User: How can a small protein grip a site that combines a strand's exposed backbone, which needs hydrogen-bond partners, with greasy side chains and polar loops? The target is a HotDog ACOT-type domain-containing protein from the PVC group, and the binder is a 63-residue minibinder.

Target: MKTYGHHIIVRQEHLNQYGYLFGGHVLSVIDGLAYIASVRTFPGRNFVTRAIEHAEFMAPARLGDLIEFQFGVERVGITSVVVRVKMFVRCGSCKGTGNLSFDGKIVMVCVDAEGCPVPVERRPAK

Starting binder: SLLRIVIPHRNSKGENLTVEIVVPLGATSEEMFKVFKAEAERKYGKEASQEIIDKFKIHFGVN

Predicted structure:
Amino acid sequence: MKTYGHHIIVRQEHLNQYGYLFGGHVLSVIDGLAYIASVRTFPGRNFVTRAIEHAEFMAPARLGDLIEFQFGVERVGITSVVVRVKMFVRCGSCKGTGNLSFDGKIVMVCVDAEGCPVPVERRPAK
Amino acid sequence: SLLRIVIPHRNSKGENLTVEIVVPLGATSEEMFKVFKAEAERKYGKEASQEIIDKFKIHFGVN
Repeated sequence: MKTYGHHIIVRQEHLNQYGYLFGGHVLSVIDGLAYIASVRTFPGRNFVTRAIEHAEFMAPARLGDLIEFQFGVERVGITSVVVRVKMFVRCGSCKGTGNLSFDGKIVMVCVDAEGCPVPVERRPAK
Repeated sequence: SLLRIVIPHRNSKGENLTVEIVVPLGATSEEMFKVFKAEAERKYGKEASQEIIDKFKIHFGVN
């Protein structure tokens, strides 16, 4: 499985009232990353999110933390793929990969223009 | 469309607690919190569940 990386810095507009990165924003980011992994693995296809089957929230993130996402297609079905997304939180001076703060599995369904499920893999030419 | 949220927590006694809920993808933070609090209290009781309920609030910003 190919794994992609994405980095962000926690900014003030994404904090909840307690000063931590809002879990809803994390879900929004991972939805976009799952789409990216899907279209990079199956170019020319379109995907919609069917479910987030596992959204495990562990360590909170604070203003100015460096966030690293590692994500990729973990499983391929006939009309769907499962993208695994992990999020690591690092302080600015920490070494290593940081603390795992989110781990999730996102089910993406390949769809046509009408939103109907279609196979993710290309069939042989006629 | 479903969202399965898992909150793990290690309490002050060193015990590992875990609460998992399933809600619709469009659920609000307030809706998720109501389900989460009920499940945490069902699983561990009101006193033992207070810390993990507070952890959920930290992630989802509910009062």

Expert: All structures and binding effects here are computed predictions, with no experimental measurement behind them. The binder's first strand pairs with the target's backbone at I52, A55 and F57, and its side chains meet target residues including L27, I52 and F57. Its second helix and tail reach the target's G23 and the loop around Q17.

User: Binder I7 rests against target F57. What does I to Y at position 7 do?

Expert: The modelled interface deteriorates sharply, and no reliable binding arrangement emerges. Tyrosine may be too bulky for this spot.

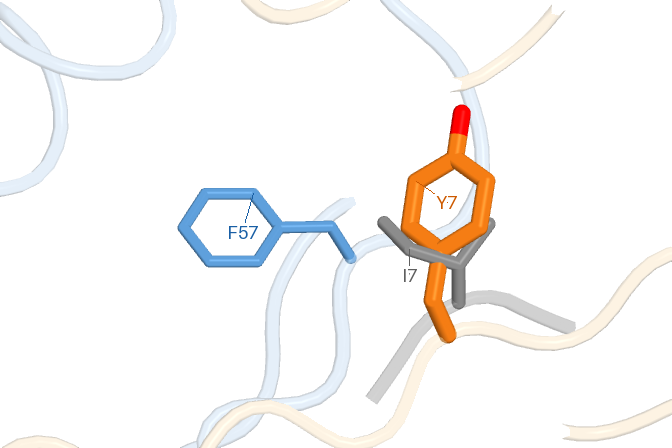
I to Y at position 7 beside target F57, with the old side chain gray, the new one orange and the target blue. In every panel, a dashed line is a polar contact in that particular model; the text follows the consensus of the predictions, so the two can differ.

User: What about R to Y at position 4, V to I at position 6 and L to W at position 25? Binder R4 and V6 pair with the target strand, and L25 touches target I52.

Expert: This design deteriorates badly in the model and has no dependable placement. The added bulk could disturb strand pairing, but no single edit can be blamed.

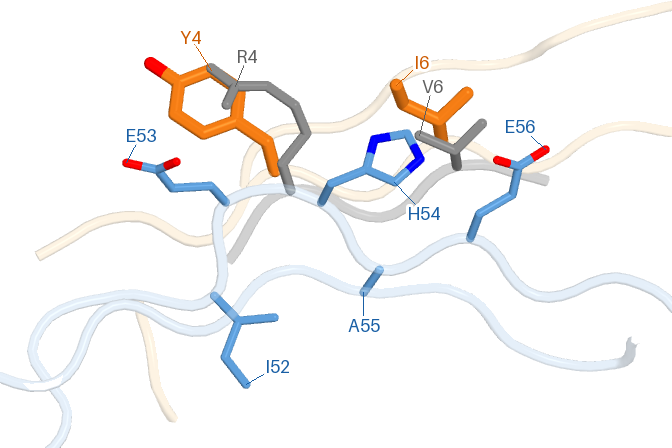
The edits at positions 4 and 6, overlaid on the earlier pose, along target I52 to E56.

User: Binder S1 hydrogen-bonds to the backbone of target R50. How does S to E at position 1 fare?

Expert: There is a large deterioration in the modelled interface. E1 only grazes target R50, without the hydrogen bond. Placing opposite charges near each other apparently does not ensure a useful salt bridge.

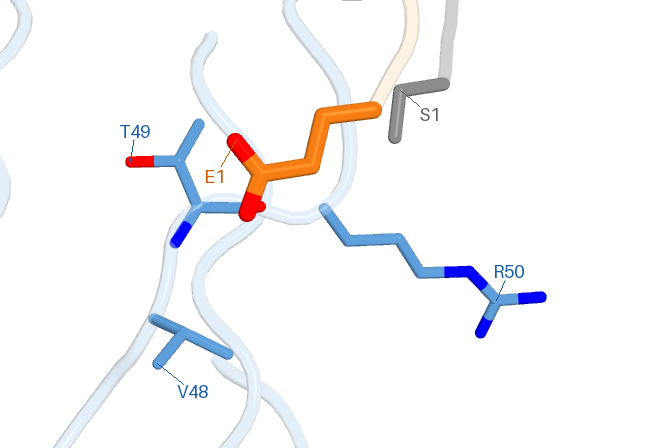
S to E at position 1, with target V48, T49 and R50.

User: Consider R to P at position 4, I to V at position 7 and F to Y at position 60. Binder R4 bonds to target I52 and A55, I7 touches target F57, and F60 lies against target G23 and F57.

Expert: The modelled interface deteriorates severely, leaving the binder's position uncertain. Proline lacks the backbone NH used in strand pairing, which makes it a suspect, though the other edits may contribute.

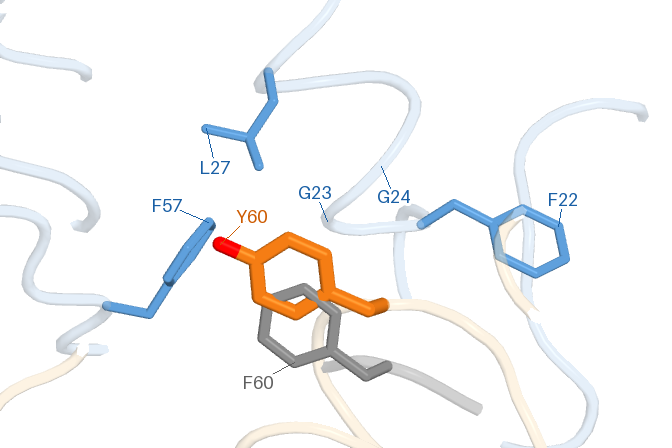
F to Y at position 60, among target F22, G23, G24, L27 and F57.

User: And L to F at position 3, R to Y at position 4 and F to L at position 60? Binder L3 touches target L27 and I52, while R4 and F60 make the contacts just described.

Expert: Together they bring a steep deterioration, with no trustworthy pose predicted. Reshaping two hydrophobic contacts may spoil the fit, but the three effects cannot be separated.

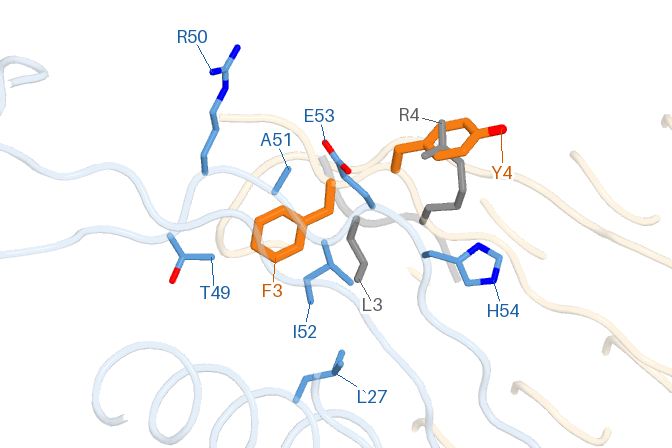
The edits at positions 3 and 4, with target L27 and T49 to H54.

User: Binder L2 shares a backbone hydrogen bond with target I52. What follows from L to D at position 2?

Expert: The modelled interface deteriorates greatly. D2 merely brushes target R50, binder L3 leaves target L27, and binder V6 now pairs with target I52. The strand seems to slip out of register, perhaps because aspartate suits strands poorly.

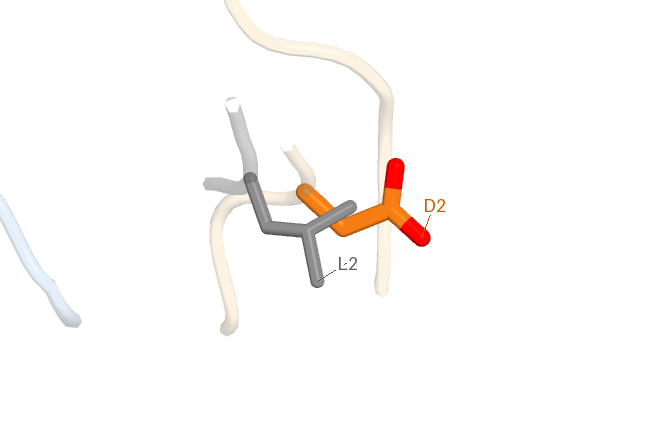
L to D at position 2, with the old binder overlaid on the new pose and no target residue near enough to draw.

User: Binder L25 reaches from a loop to target I52. What happens with L to Q at position 25?

Expert: The modelled interface deteriorates. Q25 skims target D31 and T49, binder L2 loses its bond to target I52, and binder L3 loses target L27 while gaining A51. A nonpolar side chain here probably helps keep the binder's strand aligned.

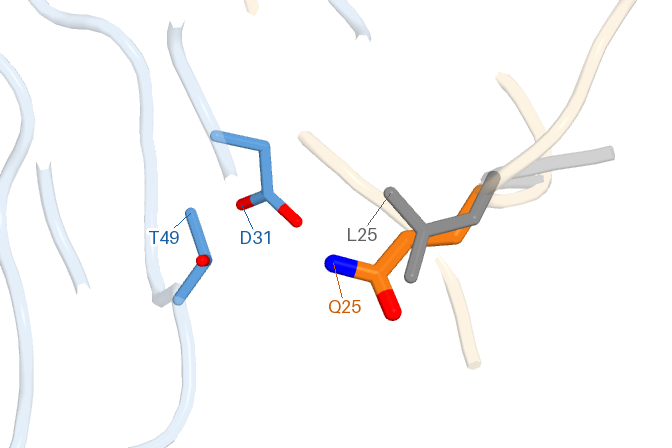
L to Q at position 25 near target D31 and T49, with the old binder overlaid on the new pose.

User: In the binder's tail, the V62 backbone bonds to target Y18. What does V to Y at position 62 do?

Expert: The modelled interface improves, making this the best design so far. Y62 itself has only faint contact with target Q17 and Y18. Binder H59 gains target A59 and binder F60 gains target F22, while some contacts with target M58 disappear. The benefit may come indirectly, from the helix settling differently.

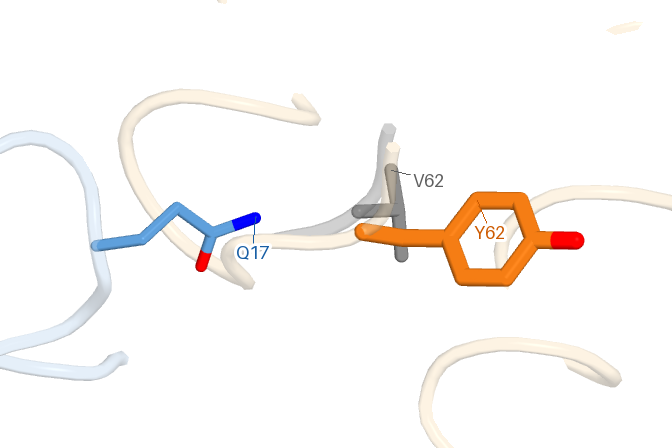
V to Y at position 62, beside target Q17.

User: With Y62 carried forward, what about I to L at position 5? Binder I5 sits against target F57.

Expert: This improves the modelled interface, so L5 joins Y62 in the best design so far. Leucine also touches target F57, so the contacts do not explain the gain. Branching farther from the backbone may let it fit the ring more comfortably.

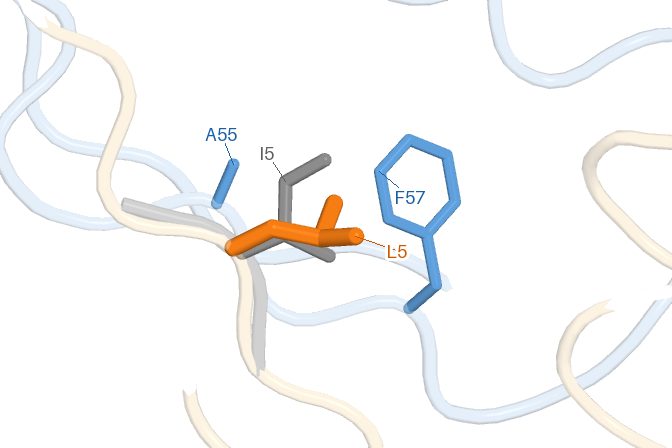
I to L at position 5, with target A55 and F57.

User: Binder N11, in the first strand, has no lasting contact with the target. How does N to S at position 11 fare?

Expert: The modelled interface is essentially unchanged, and N11 stays. Serine makes no lasting contact either, which probably explains the indifference.

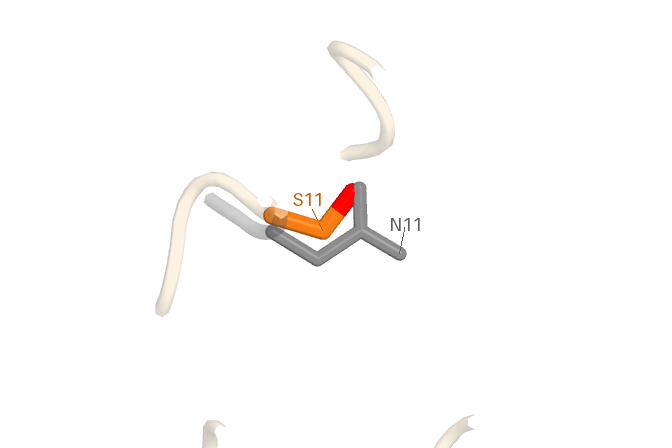
N to S at position 11, with no target residue near enough to draw.

User: What about L to H at position 5, where leucine meets target F57?

Expert: The modelled interface deteriorates heavily, and the binder cannot be placed reliably. A polar imidazole ring is probably a poor substitute for leucine on this greasy surface.

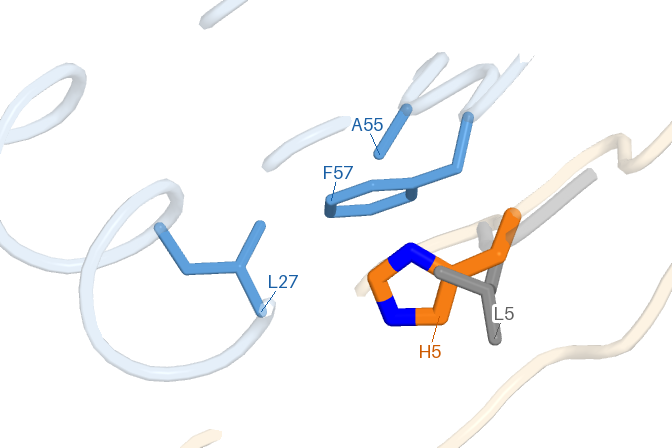
L to H at position 5, overlaid on the earlier pose, with target L27, A55 and F57.

User: Take S to L at position 1, L to N at position 5 and I to M at position 7. Binder S1 now grazes target T49 and R50, while L5 rests on target F57 and I7 just brushes it.

Expert: A large deterioration follows, with no convincing complex predicted. Polar asparagine at position 5 could repeat the trouble with histidine, although this design does not isolate it.

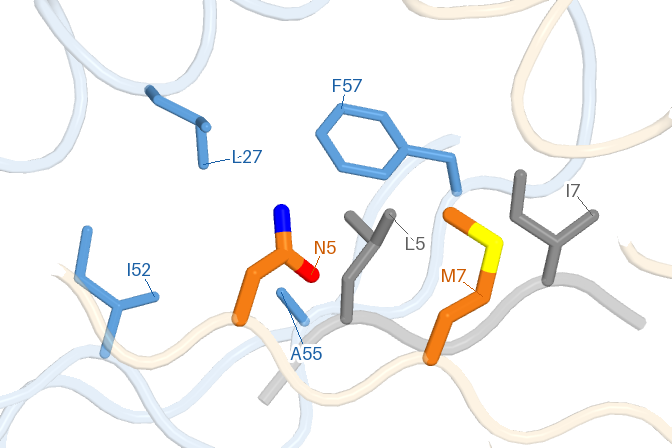
The edits at positions 5 and 7, with target L27, I52, A55 and F57.

User: Binder F60 currently touches target G23, L27 and F57. What does F to L at position 60 do?

Expert: The modelled interface deteriorates sharply. L60 keeps target G23 and F57 but misses L27, and a contact gained between binder K57 and target Y18 does not compensate. A broad, flat ring likely covers the space beside the glycine better.

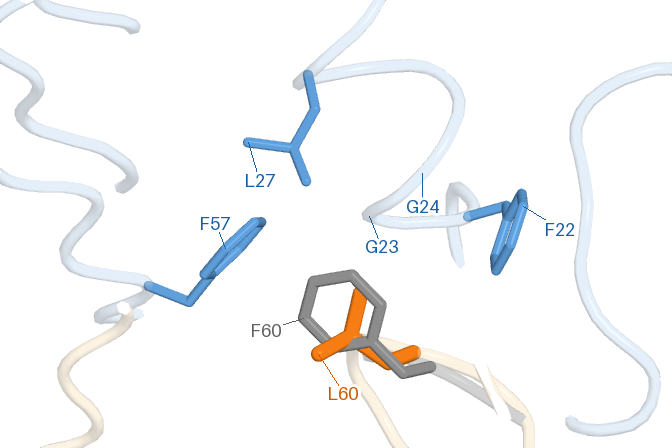
F to L at position 60, among target F22, G23, G24, L27 and F57.

User: And F to H at position 60, starting from those same phenylalanine contacts?

Expert: Here too the modelled deterioration is large. H60 instead touches and hydrogen-bonds to target E56, and binder V6 loses its backbone bond to target F57. A ring alone seems insufficient, since this polar one takes a polar partner and abandons the hydrophobic patch.

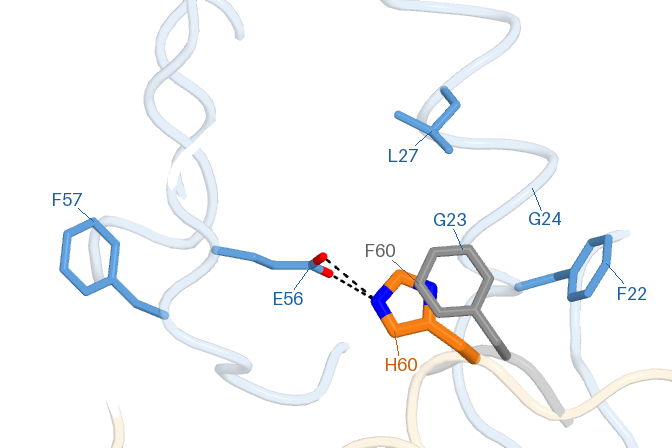
F to H at position 60, with target G23, L27, E56 and F57.

User: What about L to D at position 3, R to N at position 4 and Y to Q at position 62? Binder L3 covers target L27 and I52, R4 pairs with the target strand, and Y62 grazes target Q17.

Expert: The modelled interface deteriorates severely, with no credible pose. Putting a charge against two hydrophobic residues is a plausible cause, but the edits' shares are unknown.

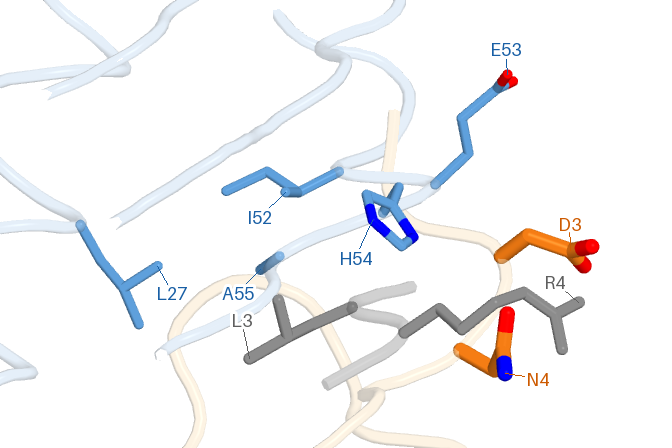
The edits at positions 3 and 4, overlaid on the earlier pose, with target L27 and I52 to A55.

User: Binder I7 makes only light contact with target F57. What comes of I to W at position 7?

Expert: It makes the modelled interface deteriorate greatly. W7 does lie against target F57, but binder V6 loses its backbone bond to that residue, and binder P8 leaves target M58. As with tyrosine, bulk may be the problem, prying the paired strands apart.

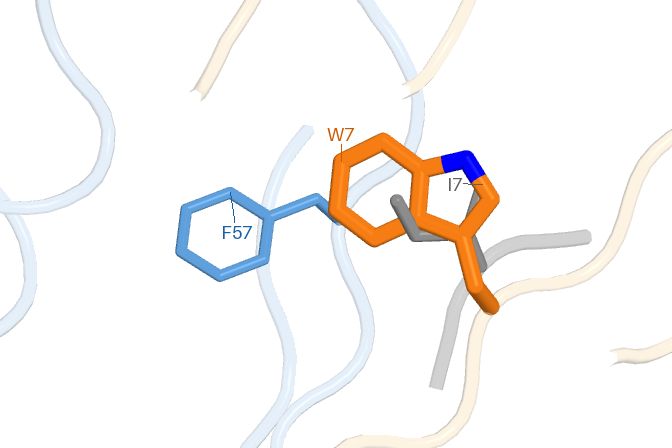
I to W at position 7, beside target F57.

User: Consider R to P at position 4, I to L at position 7 and L to M at position 25. Binder R4 bonds to target I52, E53 and A55, I7 brushes target F57, and L25 touches target I52.

Expert: The deterioration is steep, and the prediction offers no dependable arrangement. Proline may again interrupt strand pairing, though again it comes with other edits.

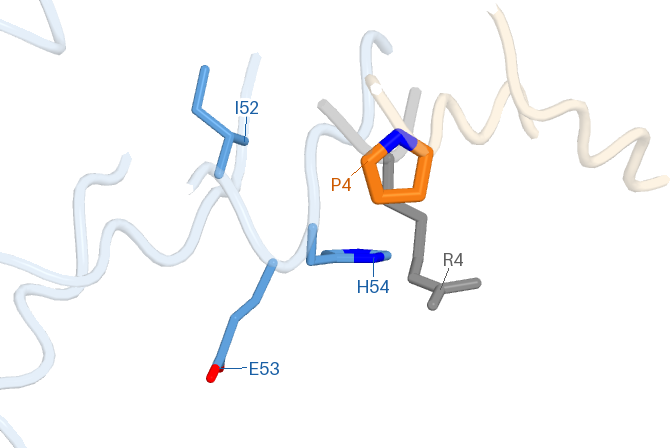
R to P at position 4, with target I52, E53 and H54.

User: What about L to K at position 2, T to V at position 18 and Y to V at position 62? Binder L2 pairs with target I52, T18 in the second strand has no lasting target contact, and Y62 grazes target Q17.

Expert: The modelled interface improves, and all three edits enter the best design so far. K2 keeps the backbone bond, and V18 still has no lasting contact. Binder V62 and N63 regain bonds to target Y18 and Q17 respectively, while binder F60 loses target L27. The restored tail bonds may help, but tyrosine beats valine as a single edit earlier, so the reversal cannot simply take the credit.

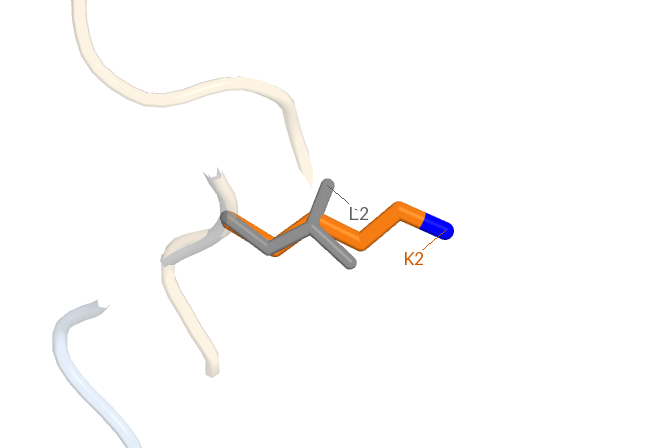
L to K at position 2, with no target residue near enough to draw.

User: And L to P at position 5, L to M at position 25 and V to I at position 62? Binder L5 touches target F57, L25 touches target I52, and V62 bonds to target Y18.

Expert: The modelled interface deteriorates. P5 scarcely reaches target A55 and F57, and binder R4 loses its bond to target E53. M25 spreads across target T49, A51 and I52, while I62 keeps its backbone bond. Proline in the strand is the likeliest cause, though it is not isolated.

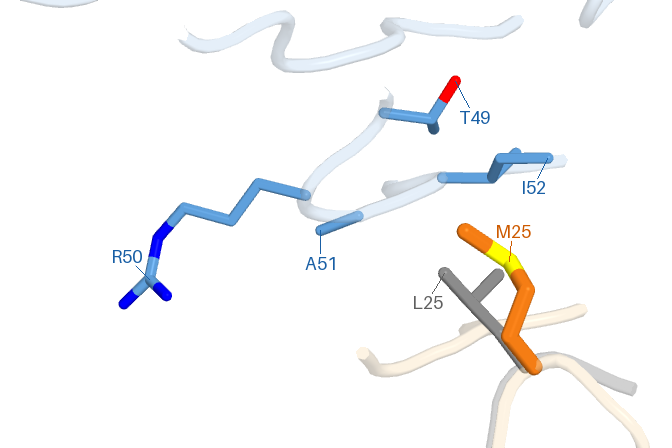
L to M at position 25, with target T49, R50, A51 and I52.

User: Which design is best overall?

Expert: It carries L to K at position 2, I to L at position 5 and T to V at position 18, with position 62 back at valine. Its interface is confidently predicted and greatly improved over the start.

Final binder: SKLRLVIPHRNSKGENLVVEIVVPLGATSEEMFKVFKAEAERKYGKEASQEIIDKFKIHFGVN

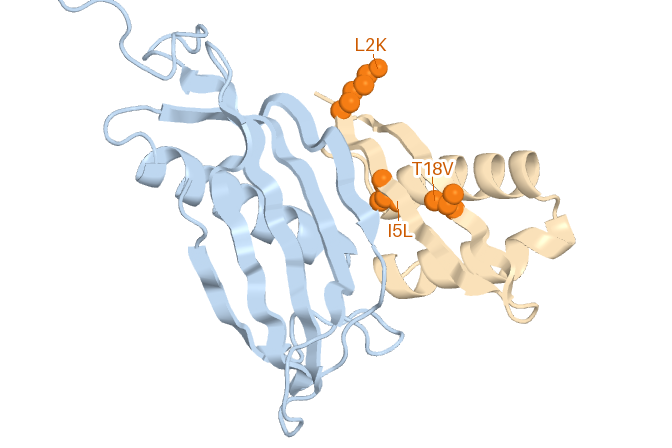
The whole final complex, with the target pale blue, the binder pale orange and side chains that differ from the start as orange spheres.

User: What does this target want from a binder?

Expert: The predictions favor a strand held in register, with binder positions 2, 4 and 6 pairing with the backbone of target I52, A55 and F57. Around it they favor nonpolar side chains of a particular shape: leucine at position 5 against target F57, and phenylalanine at position 60 against target G23 and F57. Binder L3 and L25 cover target I52, although L3 is never edited alone. The helix end and tail add hydrogen bonds to target N16, Q17 and Y18, mostly through the binder's backbone, and position 62 accepts valine or tyrosine.

The predictions disfavor acidic residues at binder positions 1 and 2, large aromatics at 7, polar replacements at 5, 25 and 60, and leucine at 60. Proline in the pairing strand also looks worth avoiding, though that evidence comes only from combined edits.